The target was a bacterial sterol carrier protein, from a family known for binding lipids. Its site was a largely hydrophobic surface formed by helices, a strand and neighbouring loops.

Target sequence: MTLEDIRAKLQRGLDRRPIEDTLKFDCGEDGAITLSGSEARLADAPADCTIRISRSNLEKLMGGALNPMTAFAMGKIKVSGDMSVAMKLSQLLK

Starting minibinder: SFEEFVVPLLWFFSGEEFKEDFKIFLKELGLKNEDEFIKEAKEAIKDPKKRRKFLKKMLKAAKKIMESYDEGSEFYEDWKVVYKIIKKYLN

Backbone model:
Amino acid sequence: MTLEDIRAKLQRGLDRRPIEDTLKFDCGEDGAITLSGSEARLADAPADCTIRISRSNLEKLMGGALNPMTAFAMGKIKVSGDMSVAMKLSQLLK
Amino acid sequence: SFEEFVVPLLWFFSGEEFKEDFKIFLKELGLKNEDEFIKEAKEAIKDPKKRRKFLKKMLKAAKKIMESYDEGSEFYEDWKVVYKIIKKYLN
């Protein structure tokens, strides 16, 4: 999946359930996706919470091919900023 | 860190294959829903005594769910990872 493919999947989640804050997925050299309200943008914008994760690991996690707890234990997921923003992420993902 | 840990844990519970397990997990903690879990997690971040109690409850719940699956099965192994990480934070 490209980062745009991932953005589009996240956009569908936001269409059903907008968020109140700003959440960013920072995929390093592949770019970033910033979620704000009901919009997912290919943008590296300021956010209340940032999740640092490679594009390939984000794809695997969204597709169910990687256990998030395993990825966390291996240091593949880093969360910074307001953790309460990221705690609602489960409601966005399917 | 413990506060970072809660995020991937909730992500794990968002999996379609674990929806029913999450309901069992919450019931074992005496919690009604995800919002109550998040509230308790936020308190556990602030208070080491509440954190330890929260971790102990989660450990018991994770073990119960893990043991409901056949050893070596994919779901058993997934819950074993959850169990081991929770146990690590209690130590």

All structures here were computed, and effects on binding were judged from those models rather than measured.

The binder's first helix lay along target Pro68, Met69, Phe72, Met83 and Met87. Its third helix also met Met87, and its fifth covered Met69. Below, changed residues are always the binder's, and the residues they touch are the target's.

The first candidate altered the first helix, putting glutamine in place of Glu4, phenylalanine in place of Leu10 and phenylalanine in place of Trp11. Glu4 had touched Phe72 and Met83 and hydrogen-bonded to Val79's backbone, Leu10 had touched Met87, and Trp11 had nestled among Leu58, Leu61, Pro68, Leu89 and Leu93. Predicted binding went down. Gln4 kept the hydrogen bond, while Phe11 traded Leu58 and Leu61 for Ile51, perhaps fitting that pocket less well.

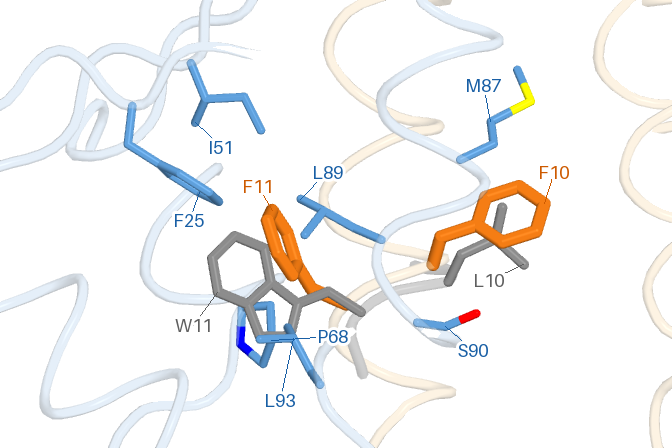
Phenylalanine in place of both Trp11 and Leu10 near target Pro68, Met87 and Leu89, with old side chains gray, new ones orange and target residues blue. Dashes in these pictures mark polar contacts in a single prediction; a bond that most other predictions lack is treated as absent in the text.

Next came phenylalanine in place of Glu4, Val79's partner, and glutamate in place of Pro8, which rested on Pro68, Met69 and Phe72. Per the model, this sharply lowered affinity. Neither new residue could be placed reliably, though burying a charge in that greasy patch was plausibly costly.

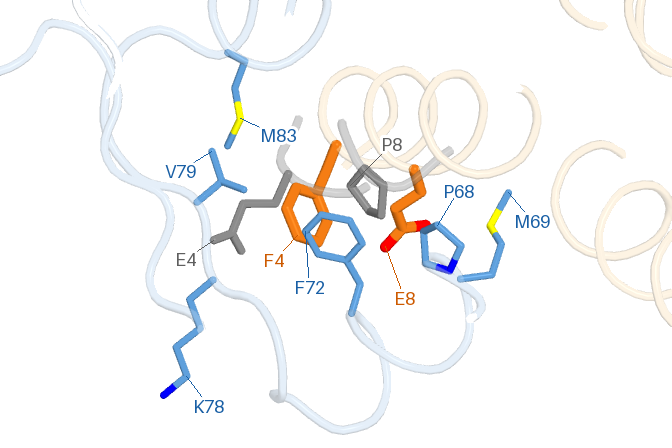
Phenylalanine in place of Glu4 and glutamate in place of Pro8, near target Met69 and Phe72.

Another candidate had proline in place of Glu4 and isoleucine in place of Phe12, whose ring touched Asn67, Pro68 and Met69. It was predicted to bind worse. Pro4 retained only Phe72, and Ile12 missed Asn67. Losing the hydrogen bond to Val79 may have contributed.

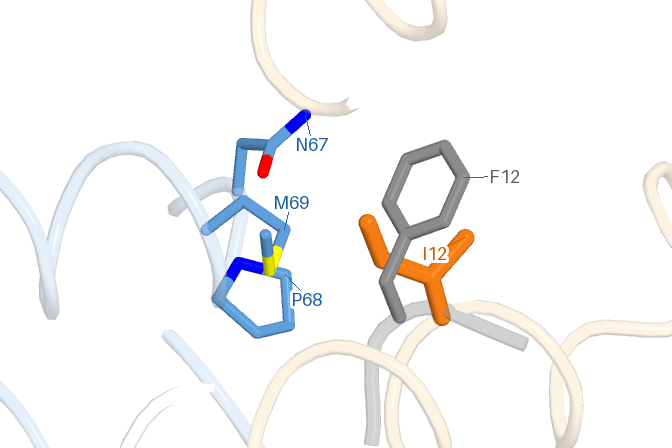
Isoleucine in place of Phe12, beside target Asn67, Pro68 and Met69.

The starting design then received aspartate in place of Glu3, which touched Met83, methionine in place of Pro8 on the greasy patch, and leucine in place of Trp11 in the pocket. Binding was expected to increase, and this became the best design so far. Asp3 kept Met83, Met8 reached Phe72 and Ile77, and Leu11 touched Pro68, Leu89 and Ser90. Leucine may have seated more easily, and removing proline may have relaxed the helix, but the effects could not be separated.

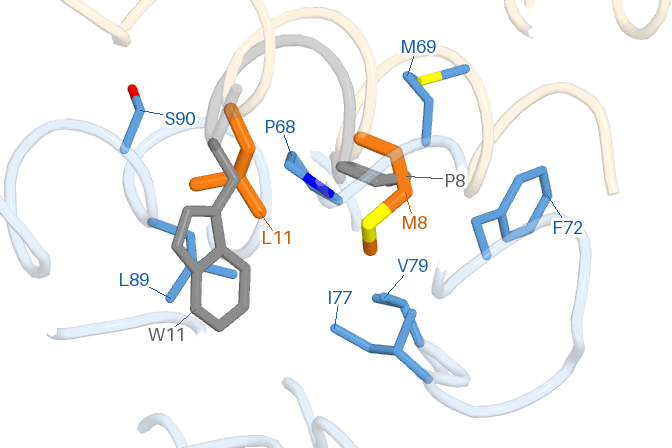
Leucine in place of Trp11 and methionine in place of Pro8, near target Pro68, Phe72 and Leu89.

Onto that design went asparagine in place of Glu4, still bonded to Val79, and isoleucine in place of Tyr89, which grazed Phe72 from the fifth helix. The computed verdict was roughly neutral, and neither was kept. Ile89 made no lasting contact, but Asn4 preserved the hydrogen bond, suggesting that a charge there was dispensable.

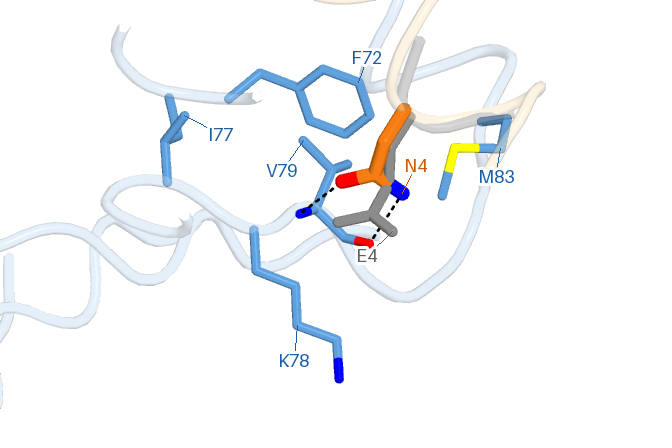
Asparagine in place of Glu4, near target Phe72 and Val79.

Glutamine in place of Glu4 returned, now with asparagine in place of Phe12, which lay against Asn67 and Met69. Modelled binding was reduced. Gln4 retained glutamate's contacts, and Asn12 hydrogen-bonded to Asn67, but binder Asp78 lost its own bond to that residue. The new polar contact probably did not repay the lost aromatic packing.

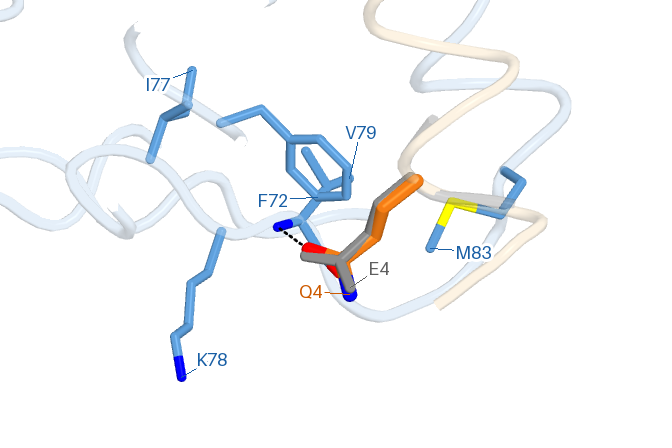
Glutamine in place of Glu4, near target Phe72 and Val79.

The next pair was phenylalanine in place of Leu11, which touched Pro68, Leu89 and Ser90, and leucine in place of Ile45, which brushed Met87 from the third helix. Predicted binding went down steeply. Phe11 reached Leu61 and Leu93 but left Ser90, while Leu45 stayed peripheral. These contacts did not explain so large a drop.

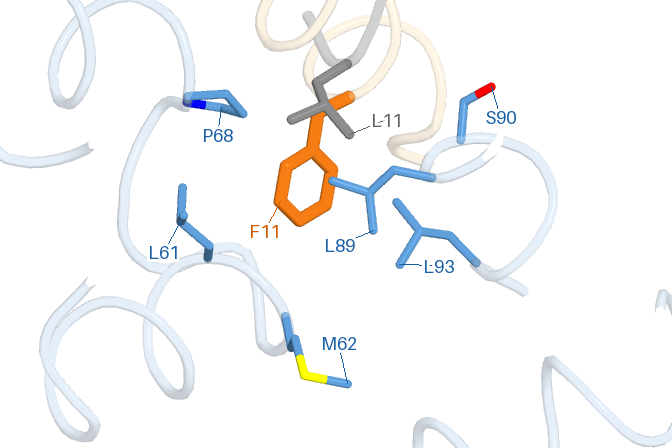
Phenylalanine in place of Leu11, among target Leu61, Pro68, Leu89 and Leu93.

Then came valine in place of Met8, which touched Phe72 and Ile77, and valine in place of Ile85, which met Phe72 from the fifth helix. Per the model, affinity rose, and both were carried forward. Val8 contacted Pro68, Met69 and Phe72, while binder Val85 and Leu9 picked up Met69. The smaller side chains may have let both helices settle around that methionine.

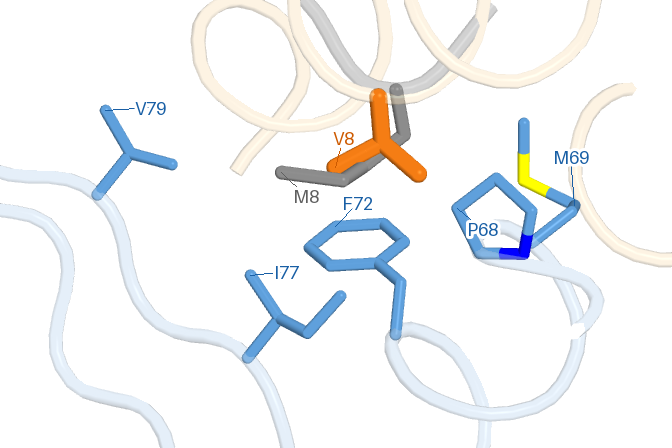
Valine in place of Met8, near target Pro68, Met69 and Phe72.

The following candidate put leucine in place of Val8 on that patch, and leucine in place of Lys42, a third-helix residue against Ser84 and Met87. It was predicted to bind about the same and was set aside. Leu8 shifted toward Ile77 and Val79, Leu42 added Met83, and binder Val85 lost Met69. Gains and losses may have cancelled.

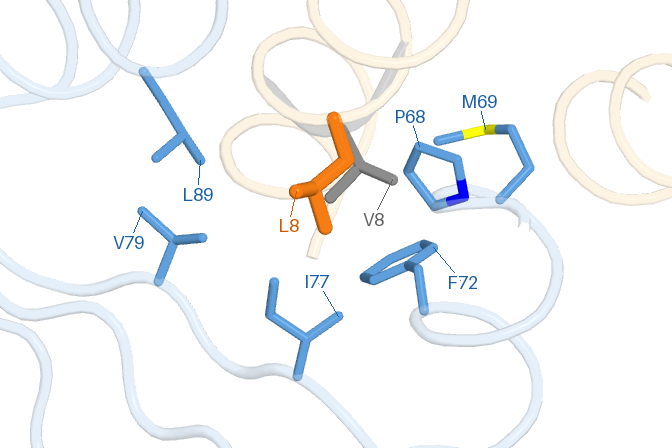
Leucine in place of Val8, near target Phe72, Ile77 and Val79.

With phenylalanine in place of Asp3, beside Met83, and alanine in place of Leu11 in the pocket, binding was expected to decrease relative to the best design so far. Phe3 spread across Val79, Met83 and Ala86, but Ala11 reached only Pro68. An underfilled pocket probably outweighed the added surface.

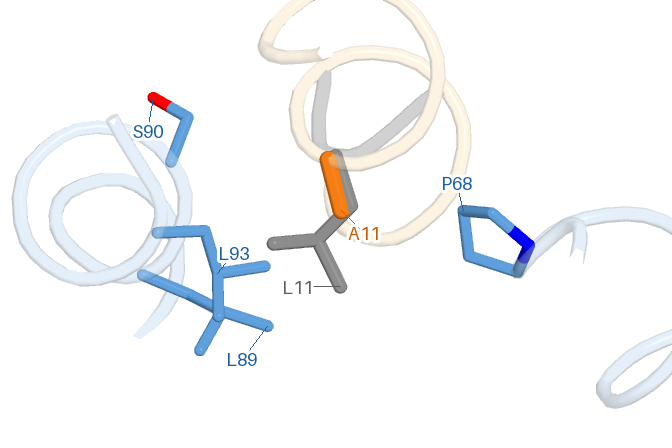
Alanine in place of Leu11, near target Pro68, Leu89 and Ser90.

Three changes followed: arginine in place of Glu4, Val79's partner, phenylalanine in place of Leu10, on Met87, and aspartate in place of Ser73, a loop residue without a regular target partner. The computed verdict was strongly unfavourable. The model found no dependable arrangement, leaving the cause unclear.

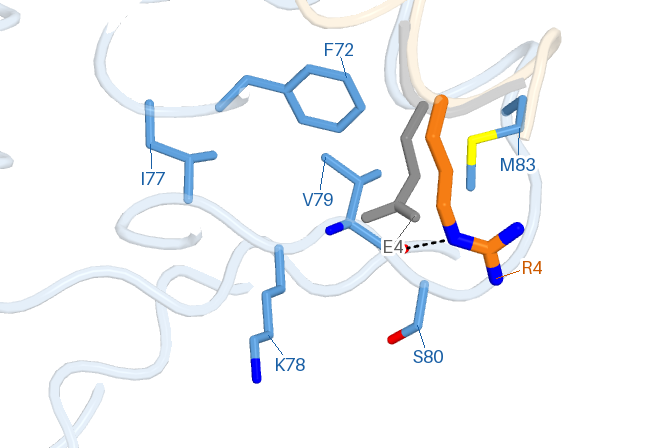
Arginine in place of Glu4, near target Phe72, Lys78 and Val79.

Another candidate combined glutamate in place of Val7, which sat on Ala86, with tyrosine in place of Ile45, at the fringe of Met87. Modelled binding was greatly reduced. Tyr45 found no stable partner, and Glu7 lay among Val79, Met83 and Ala86, where a carboxylate would probably shed water with little in return.

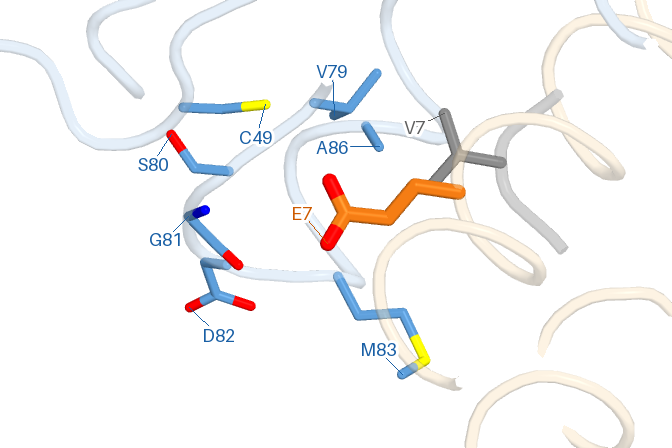
Glutamate in place of Val7, among target Val79, Met83 and Ala86.

Next were phenylalanine in place of both Val8 and Leu11, each touching Pro68, and isoleucine in place of Val81, a fifth-helix contact of Met69. This candidate was predicted to bind worse. Phe8 traded Met69 for Ile77 and Val79, Phe11 traded Leu89 for Leu93, and Ile81 kept Met69. Binder Ser14 lost Ser90, hinting that the rings displaced the first helix.

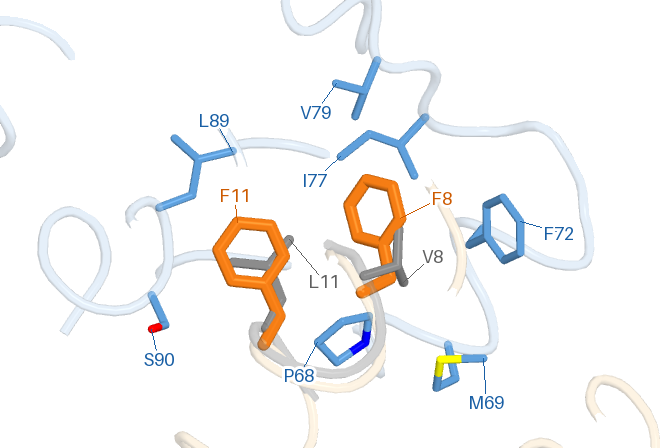
Phenylalanine in place of both Leu11 and Val8, near target Pro68, Phe72 and Ser90.

Phenylalanine in place of Leu11 was also paired with isoleucine in place of Val82, another contact of Met69. Binding was expected to decrease. Ile82 kept its partner, while Phe11 gained Ile51 and lost Ser90, suggesting that the rigid ring fitted less comfortably than leucine.

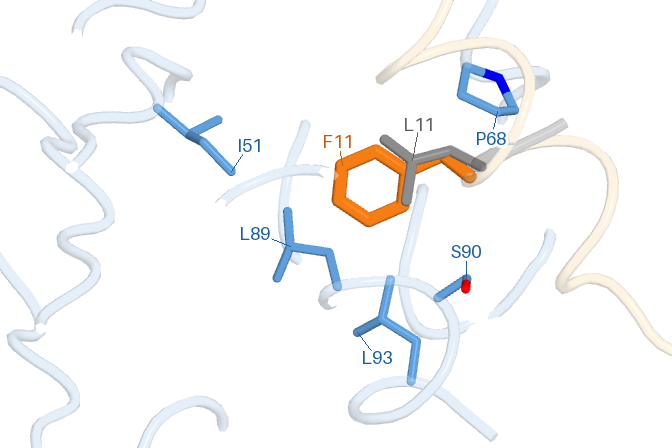
Phenylalanine in place of Leu11, near target Ile51, Pro68 and Leu89.

Tryptophan in place of Leu11 restored the original pocket residue, alongside alanine in place of Ile38, which skimmed Met87 from the third helix. The computed verdict was unfavourable. Trp11 added Ile51, Ile77 and Leu93, while Ala38 fell out of contact. Either pocket crowding or weaker third-helix support could have been responsible.

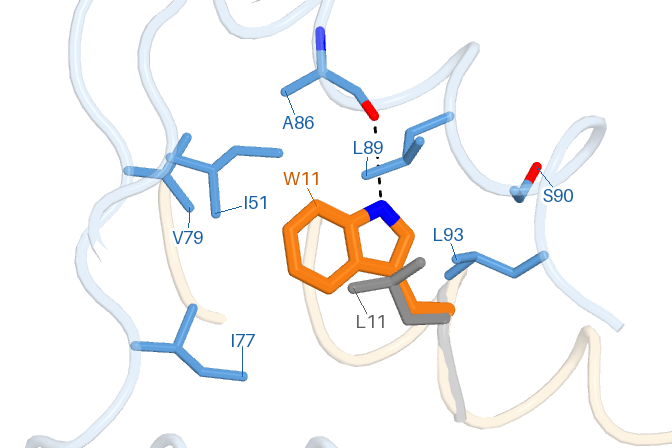
Tryptophan in place of Leu11, among target Ile51, Ile77, Leu89 and Leu93.

Methionine in place of Phe5, which touched Met69 and Phe72, came with leucine in place of Lys42, against Ser84 and Met87. Modelled binding was enhanced, giving a new best design so far. Both positions kept their partners, while binder Val6 gained Met87 and binder Val7 gained Val79 and Met87. Flexible methionine and uncharged leucine may together have allowed closer seating.

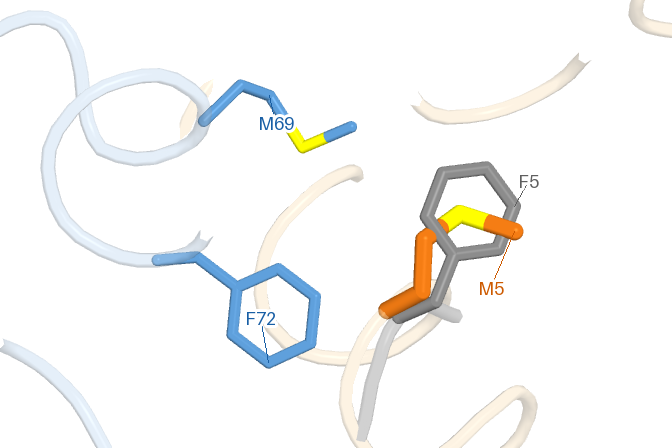
Methionine in place of Phe5, beside target Met69 and Phe72.

That design received glutamate in place of Leu10 and alanine in place of Leu42, where both leucines touched Met87. Predicted binding went down sharply. Glu10 lay against Met87 and Ser90, Ala42 lost contact, and binder Ala41 left Met87. Exchanging that methionine's hydrophobic cover for a charge and a gap was the likely cost.

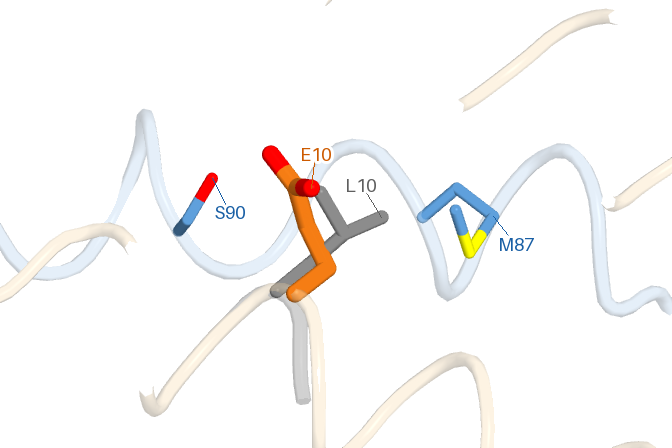
Glutamate in place of Leu10, beside target Met87 and Ser90.

The best design overall carried Asp3, Met5, Val8, Leu11, Leu42 and Val85. It was predicted to bind far better than the start, with a confidently modelled interface.

Its sequence: SFDEMVVVLLLFFSGEEFKEDFKIFLKELGLKNEDEFIKEALEAIKDPKKRRKFLKKMLKAAKKIMESYDEGSEFYEDWKVVYKVIKKYLN

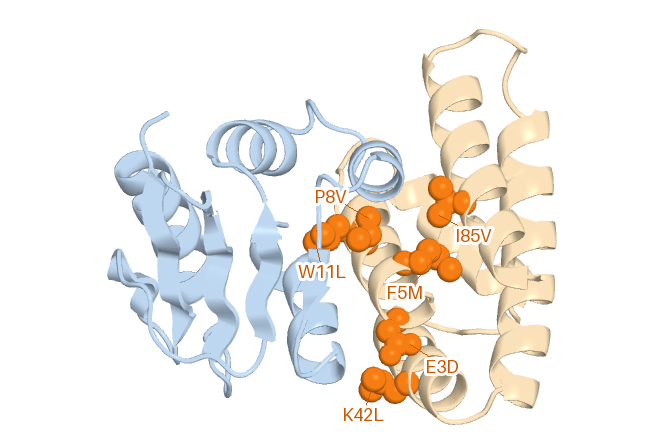
The final complex, with the target pale blue, the binder pale orange and side chains that differ from the start as orange spheres.

The predictions favoured hydrophobic cover over two target patches. Around Met69 and Phe72, that meant binder Met5 and Phe12 with compact valines at 8, 81, 82 and 85. Around Met87, it meant binder Val6, Val7, Leu10 and Leu42. Binder position 11 fared best with leucine against target Pro68 and Leu89, and position 4 suited glutamate or asparagine, hydrogen-bonding to target Val79's backbone.

The models disfavoured candidates with glutamate at binder positions 7, 8 or 10, alanine or an aromatic ring replacing Leu11, or no ring at 12. Because changes always came in groups, these preferences remain inferences, but they point toward snug, moderately sized side chains over those that simply touch more of the target.